Side-chain swaps in a minibinder against a DUF1697 protein

The target was a DUF1697 domain-containing protein from Alphaproteobacteria. Its site consisted mostly of loops, several containing glycine, bordered by short stretches of strand and helix.

Target sequence: MDPTRYIVLFRGVGGATQLPVKRLKAVLDDAGFEDVATYINSGNAVLTASLDEAGVVEAVGEAVRREMGFDKAVIARGADDWDLMIARNPFAQAADDPTRVHVYALEAAPQPEDVEALEAKAGGTERFHLNGRTLYLHTPDGMGTSRFAPKIEPTLKVAMTARNWRSMLALQELARGG

The binder was a 67-residue minibinder with two helices, starting from this sequence: SIEEIIEILFKVLKKLWKIINKLEEIMVEVSDYIDEDIMAKLDRIHSELEEIFTTLQREDAELEERR

Predicted structure:
Amino acid sequence: MDPTRYIVLFRGVGGATQLPVKRLKAVLDDAGFEDVATYINSGNAVLTASLDEAGVVEAVGEAVRREMGFDKAVIARGADDWDLMIARNPFAQAADDPTRVHVYALEAAPQPEDVEALEAKAGGTERFHLNGRTLYLHTPDGMGTSRFAPKIEPTLKVAMTARNWRSMLALQELARGG
Amino acid sequence: SIEEIIEILFKVLKKLWKIINKLEEIMVEVSDYIDEDIMAKLDRIHSELEEIFTTLQREDAELEERR
Repeated sequence: MDPTRYIVLFRGVGGATQLPVKRLKAVLDDAGFEDVATYINSGNAVLTASLDEAGVVEAVGEAVRREMGFDKAVIARGADDWDLMIARNPFAQAADDPTRVHVYALEAAPQPEDVEALEAKAGGTERFHLNGRTLYLHTPDGMGTSRFAPKIEPTLKVAMTARNWRSMLALQELARGG
Repeated sequence: SIEEIIEILFKVLKKLWKIINKLEEIMVEVSDYIDEDIMAKLDRIHSELEEIFTTLQREDAELEERR
């Protein structure tokens, strides 16, 4: 399989679950991934691998579990998929403040009835858009006071992790630079 | 009371969100210039704040639903 650039997201880092950036890079390097870099904290990595997305999730997950005791979700997206996620953001023009737009990477597409349940919980000024395994959220008043955002994962019942729009763009740039 | 707890959480969450965003700005600005050991400390602090924020945000939303 040809080498492919991936963005890798680790969810649930914090508290008892730690992923020190320096050690994470070393573990991924030792596992045979190429051109490993991280963005600001340990939740965000980019790497090159000759594996498909599922293979990357499995190999990264095993490496961090074995070497670091990390057993929370790992989500990966190819750099080309990341480009499409950015291009398809319906709230990109509303992101004057990029911390008010978030993109959720889901492990799987949710069931239609769960999407309907989430739509029934939406209201006020916040808007979301779901496209396959990507959910976009616009919080005009900021994420801090959003009572809708914490309902997303429990309602959709699929593992997911979110990044603000600034981080999405920064990870795109990091993936392109190697 | 539940109402008082919700009001406090709302104010705290608003402040925490701003703190986290400012810390991210700092981390981006200094990442190429400062010692790896200091960056590791900033990473750890950011991760702890994110975990606290997420926990409190969930609790606030759950209390609001029960009210």

In the starting model, binder helix 1 ran past target Y39, I40, T99, N164 and the loop around G144. Helix 2 reached from target K22, N41 and V13 across to R147, P150 and K151. All structures and effects on binding described here came from computation, not experiment. Each design was made from, and compared with, the parent sequence, meaning the best one up to that point.

1. Swapping K to R at position 14 and N to Y at position 21, both in helix 1, was computed to be unfavorable. Binder K14 had rested against target T145, which the arginine only grazed. Y21 kept the contact with target T99 and added a hydrogen bond to target R166, but binder S47 lost its packing against target V13. The losses may have outweighed the new bond, and neither swap was kept.

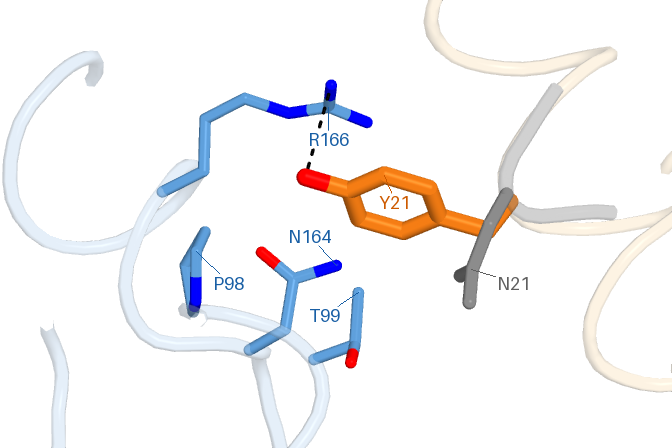
N to Y at position 21, with the old side chain gray, the new one orange, and target P98, T99, N164 and R166 blue. These views use one predicted model apiece and draw its polar contacts as dashes; only those that persist from model to model count as bonds in the text.

2. With E to L at position 24 and E to R at position 51, the design ranked far worse. Binder E24 had lain against target I40 and hydrogen-bonded to target N164, while E51 in helix 2 only brushed target G14 and G15. The variant could not be placed reliably on the target, leaving no new contacts to read. Leucine's side chain cannot hydrogen-bond, which offered one possible explanation, though the charge reversal may also have mattered.

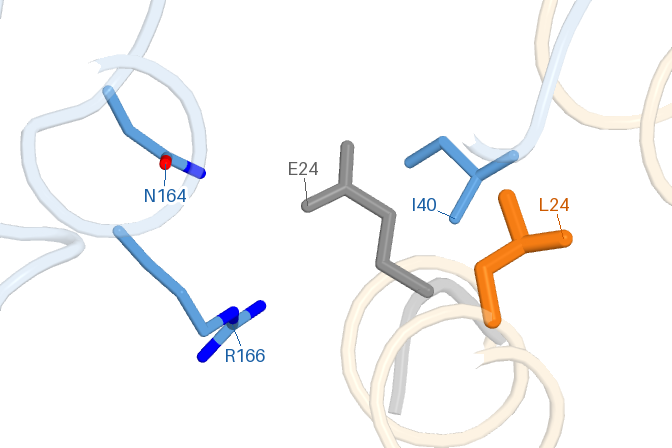
E to L at position 24, overlaid on the parent's pose, with target I40, N164 and R166.

3. A design carrying E to Y at position 36 and D to G at position 37 ranked worse. In helix 2, E36 had formed a salt bridge with target K22, whereas the tyrosine leaned on that lysine and bonded to its backbone. Position 37 had no lasting target contact either way. Losing the charge pair could have hurt, as could putting flexible glycine in a helix.

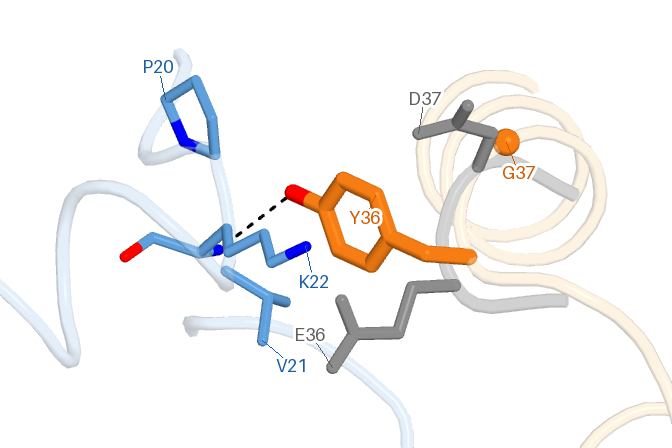
E to Y at position 36 and D to G at position 37, with target P20, V21 and K22.

4. The pairing of D to F at position 43 with D to E at position 60 was computed to be strongly unfavorable. Binder D43 had sat against target N41, and D60, farther along helix 2, had made a salt bridge with target R147. No trustworthy bound arrangement emerged for the variant. A bulky ring may have crowded the N41 loop, or the longer acid may have fitted poorly beside the arginine.

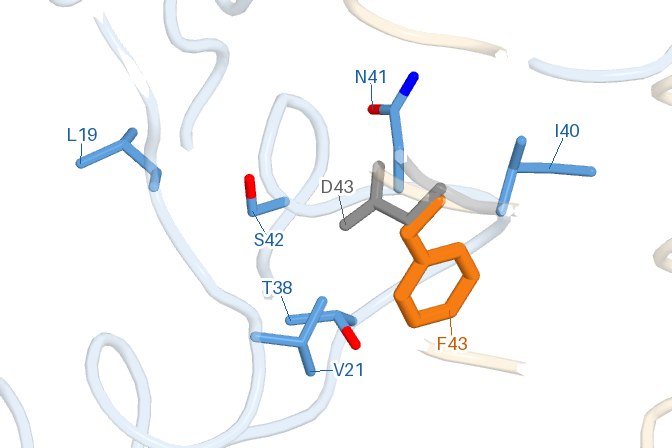
D to F at position 43, with target residues including V21, I40, N41 and S42.

5. Changing S to Q at position 31 and E to D at position 64 gave a design that ranked better and became the parent sequence. In helix 1, S31 had made no steady contact, and the glutamine just reached target I40. D64, near the end of helix 2, kept the glutamate's packing and salt bridge with target R147. Binder H46 lost its hydrogen bond to target N41, so the contacts did not readily explain the gain.

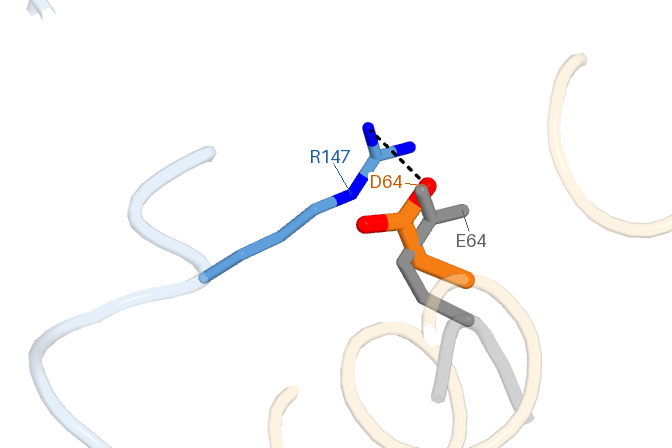
E to D at position 64, with target R147.

6. Swapping A to N at position 40 and D to G at position 43 left the ranking essentially unchanged, so the parent sequence stayed. Unlike the alanine, binder N40 touched target P20 and bonded to the backbone of target V21. Glycine gave up most of the aspartate's contact with target N41. Binder Q31 and E36 also gained bonds to the target backbone, so added hydrogen bonds did not guarantee a better rank.

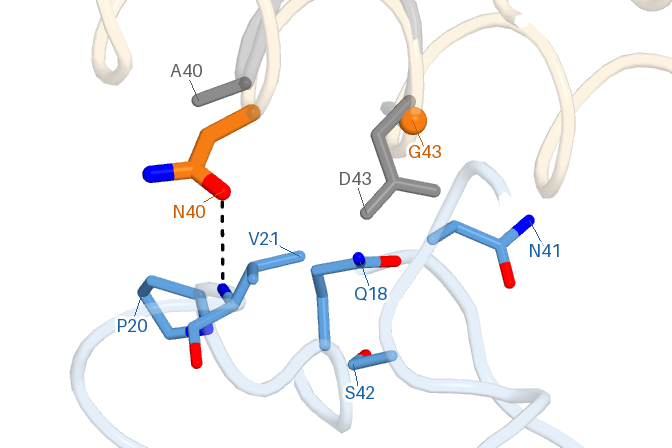
D to G at position 43 and A to N at position 40, with target Q18, P20, V21, N41 and S42.

7. The design with E to Q at position 25 and D to K at position 60 ranked far worse. The salt bridge from E25 in helix 1 to target R166 disappeared, and K60 put a positive charge beside target R147, where an acid had been paired. Binder Q57 lost its bond to the backbone of target S146, and binder A61 and D64 stopped packing against R147. Poorer charge matching was the likely cause, although the swaps were not tested separately.

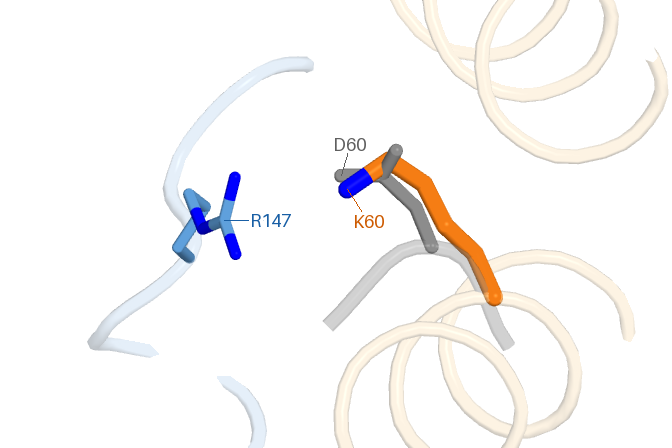
D to K at position 60, with target R147.

8. Together, Q to M at position 57 and D to L at position 60 were computed to be highly unfavorable. Binder Q57, in helix 2, had hydrogen-bonded to the backbone of target M143 and S146, while methionine offered only packing against target A149 and P150. Leucine lost the salt bridge to target R147 and found no steady partner. Nonpolar side chains seemed a poor match for this loop's backbone groups and charge.

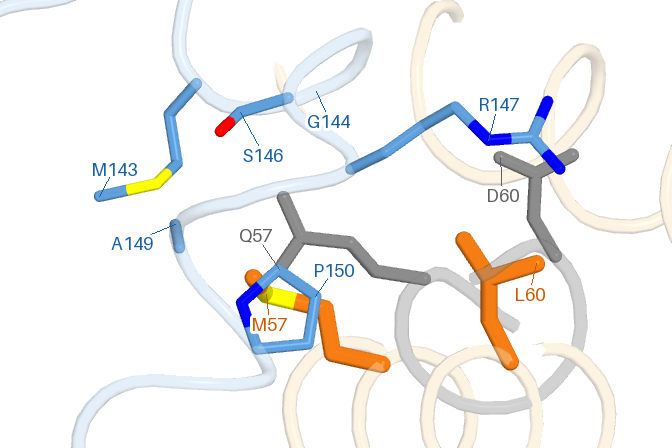
Q to M at position 57 and D to L at position 60, with target M143, S146, R147, A149 and P150.

9. Combining D to L at position 60 with D to S at position 64 ranked far worse. Binder L60 again made no lasting contact, and S64 held target R147 through packing and a hydrogen bond in place of a salt bridge. Every design that replaced D60 had fallen sharply, which suggested that this aspartate mattered, though each had carried a second swap.

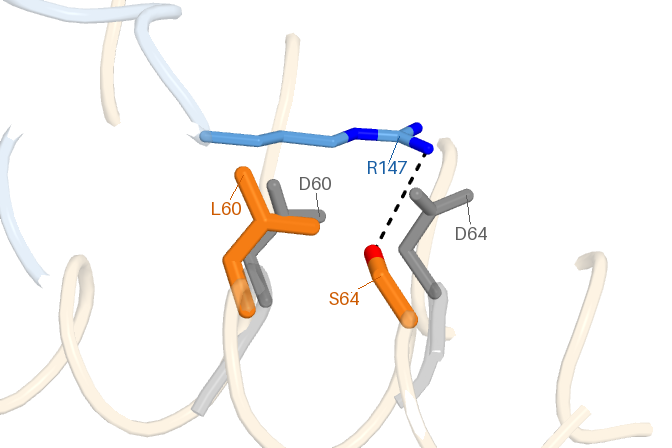
D to S at position 64 and D to L at position 60, with target R147.

10. Introducing S to E at position 47 and R to P at position 58 was computed to be very unfavorable. Binder S47 had nestled against target V13, and R58 had only skimmed target P150. The variant's placement was too uncertain to assign contacts. Proline lacks the backbone NH that a helix uses and may have disrupted helix 2, while glutamate may have been too large beside the V13 loop.

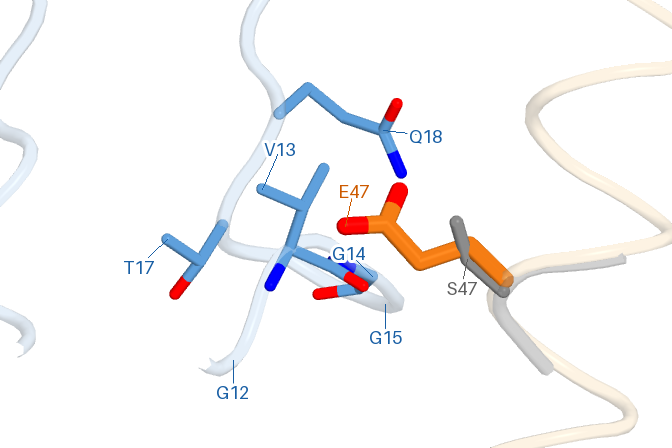
S to E at position 47, overlaid on the parent's pose, with target G12, V13, G14, G15 and Q18.

11. With F to Q at position 10 and D to G at position 43, the design ranked better, and both swaps passed into the parent sequence. In helix 1, F10 had simply lain against target T145. Glutamine kept that contact, bonded to the T145 backbone and reached target R147. G43 hardly touched target N41, where the aspartate had packed, but nearby binder H46 now bonded to N41 and packed against target I40. Binder E51 also settled against target G14, while binder V28 left I40. A polar partner for the T145 loop and extra room near N41 were both plausible contributors, but neither was isolated, and G43 had brought no net gain in design 6.

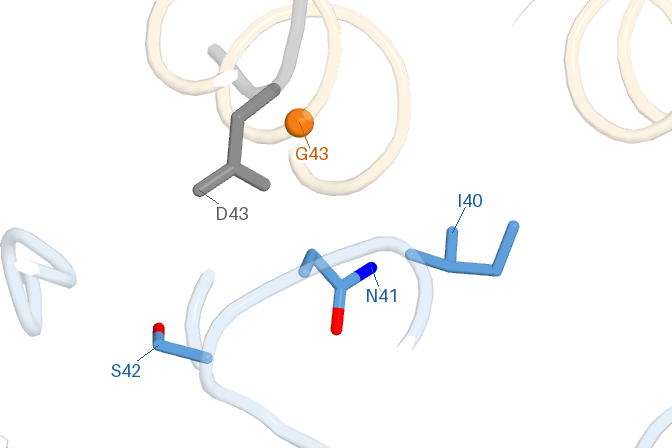
D to G at position 43, with target I40, N41 and S42.

12. Swapping E to Y at position 24 and E to D at position 48 ranked worse. The tyrosine traded the bond to target N164 for bonds to target Y39 and S167, with packing against Y39, I40 and R166. D48 bonded to the backbone of target G15, where the glutamate had only brushed neighboring residues. However, binder Q10 lost its backbone bond, and binder V28 and H46 came away from target Y39 and I40, respectively. The large ring may have gained its contacts at other residues' expense.

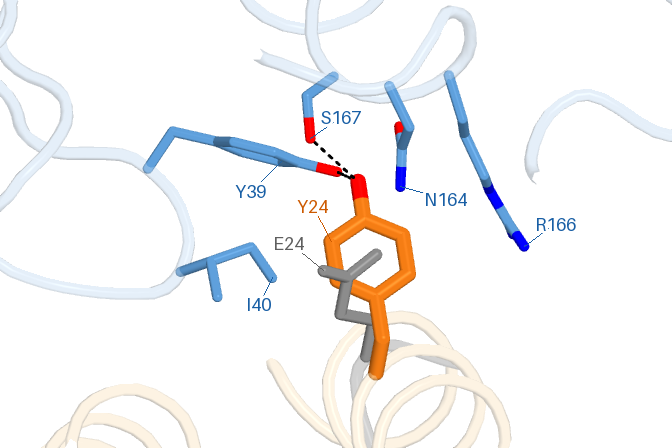
E to Y at position 24, with target Y39, I40, N164, R166 and S167.

13. A design pairing E to Y at position 24 with S to N at position 47 was computed to be strongly unfavorable. Y24 made the same contacts as before, and N47 preserved serine's packing against target V13 and its bond to target N41. Binder V28 and H46 again lost their packing, and the salt bridge from binder E25 to target R166 broke. The repeated losses pointed toward the tyrosine, without proving it responsible.

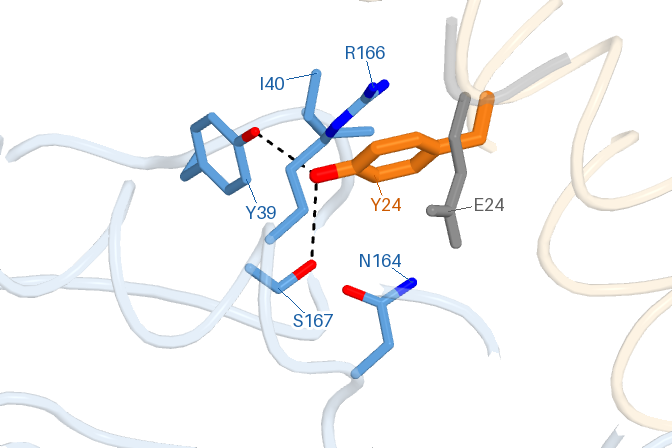
E to Y at position 24, shown among target Y39, I40, N164, R166 and S167.

14. Changing Q to H at position 10 and R to D at position 67 was computed to be unfavorable. Histidine still touched target T145, but bonded to target R147 instead of the T145 backbone. At the binder's tail, D67 removed a positive charge near R147 without forming a steady contact. Since that removal would be expected to help, a poorer fit at position 10 seemed the likelier cause.

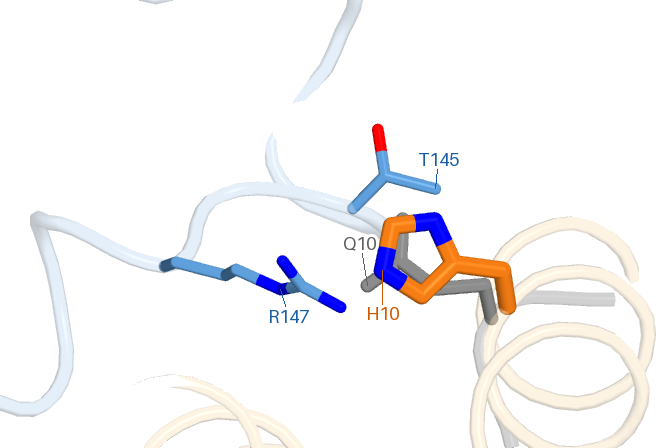
Q to H at position 10, with target T145 and R147.

15. The design with S to N at position 47 and A to V at position 61 ranked about level with the parent sequence and was not adopted. N47 kept serine's contacts, while valine extended alanine's packing from target P150 to R147 and K151. Binder E48 gained a bond to target Q18, but binder Q10 lost its backbone bond, and binder H46 and E65 lost packing against target I40 and K151. These gains and losses may have cancelled out.

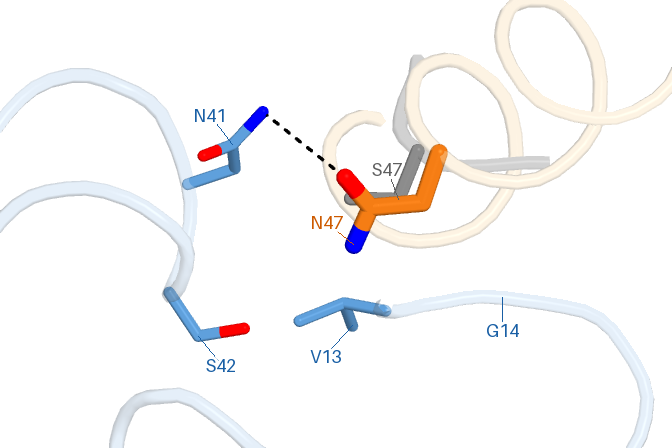
S to N at position 47, with target V13, G14, N41 and S42.

The best overall was design 11, which ranked better than the start and had a confidently predicted interface. It carried F to Q at position 10, S to Q at position 31, D to G at position 43 and E to D at position 64.

Final sequence: SIEEIIEILQKVLKKLWKIINKLEEIMVEVQDYIDEDIMAKLGRIHSELEEIFTTLQREDAELDERR

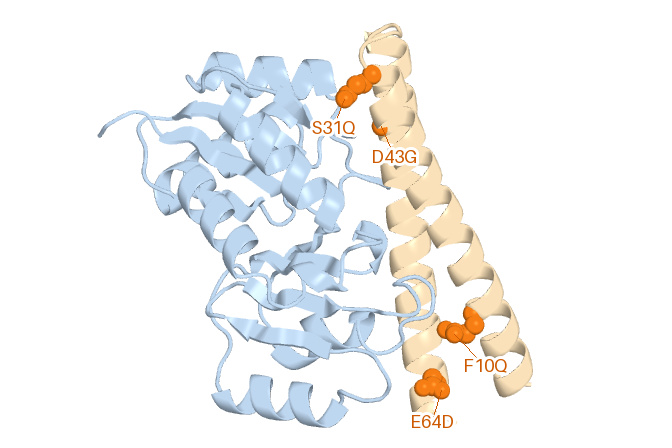
The whole final complex, with the target pale blue, the binder pale orange and side chains that differ from the start as orange spheres.

The predictions favored acids facing the target's arginines: binder D60 and D64 at R147 and, less certainly, E25 at R166. They also favored hydrogen-bonding side chains, with glutamines at binder positions 10 and 57 meeting the target backbone from M143 to S146, and glutamate at 24 meeting target N164. Near target N41, the preferred arrangement had glycine at binder position 43, histidine at 46 and a small polar residue at 47. Binder W17 and F53 covered target M143 and G144, while binder M27 and V28 covered I40 and Y39, though these nonpolar positions were never varied.

Because swaps came in pairs, the warnings for single positions remained inferences. The predictions disfavored designs that replaced binder D60, put leucine or tyrosine at 24, placed an aromatic ring at 43 or methionine at 57, or introduced proline into helix 2.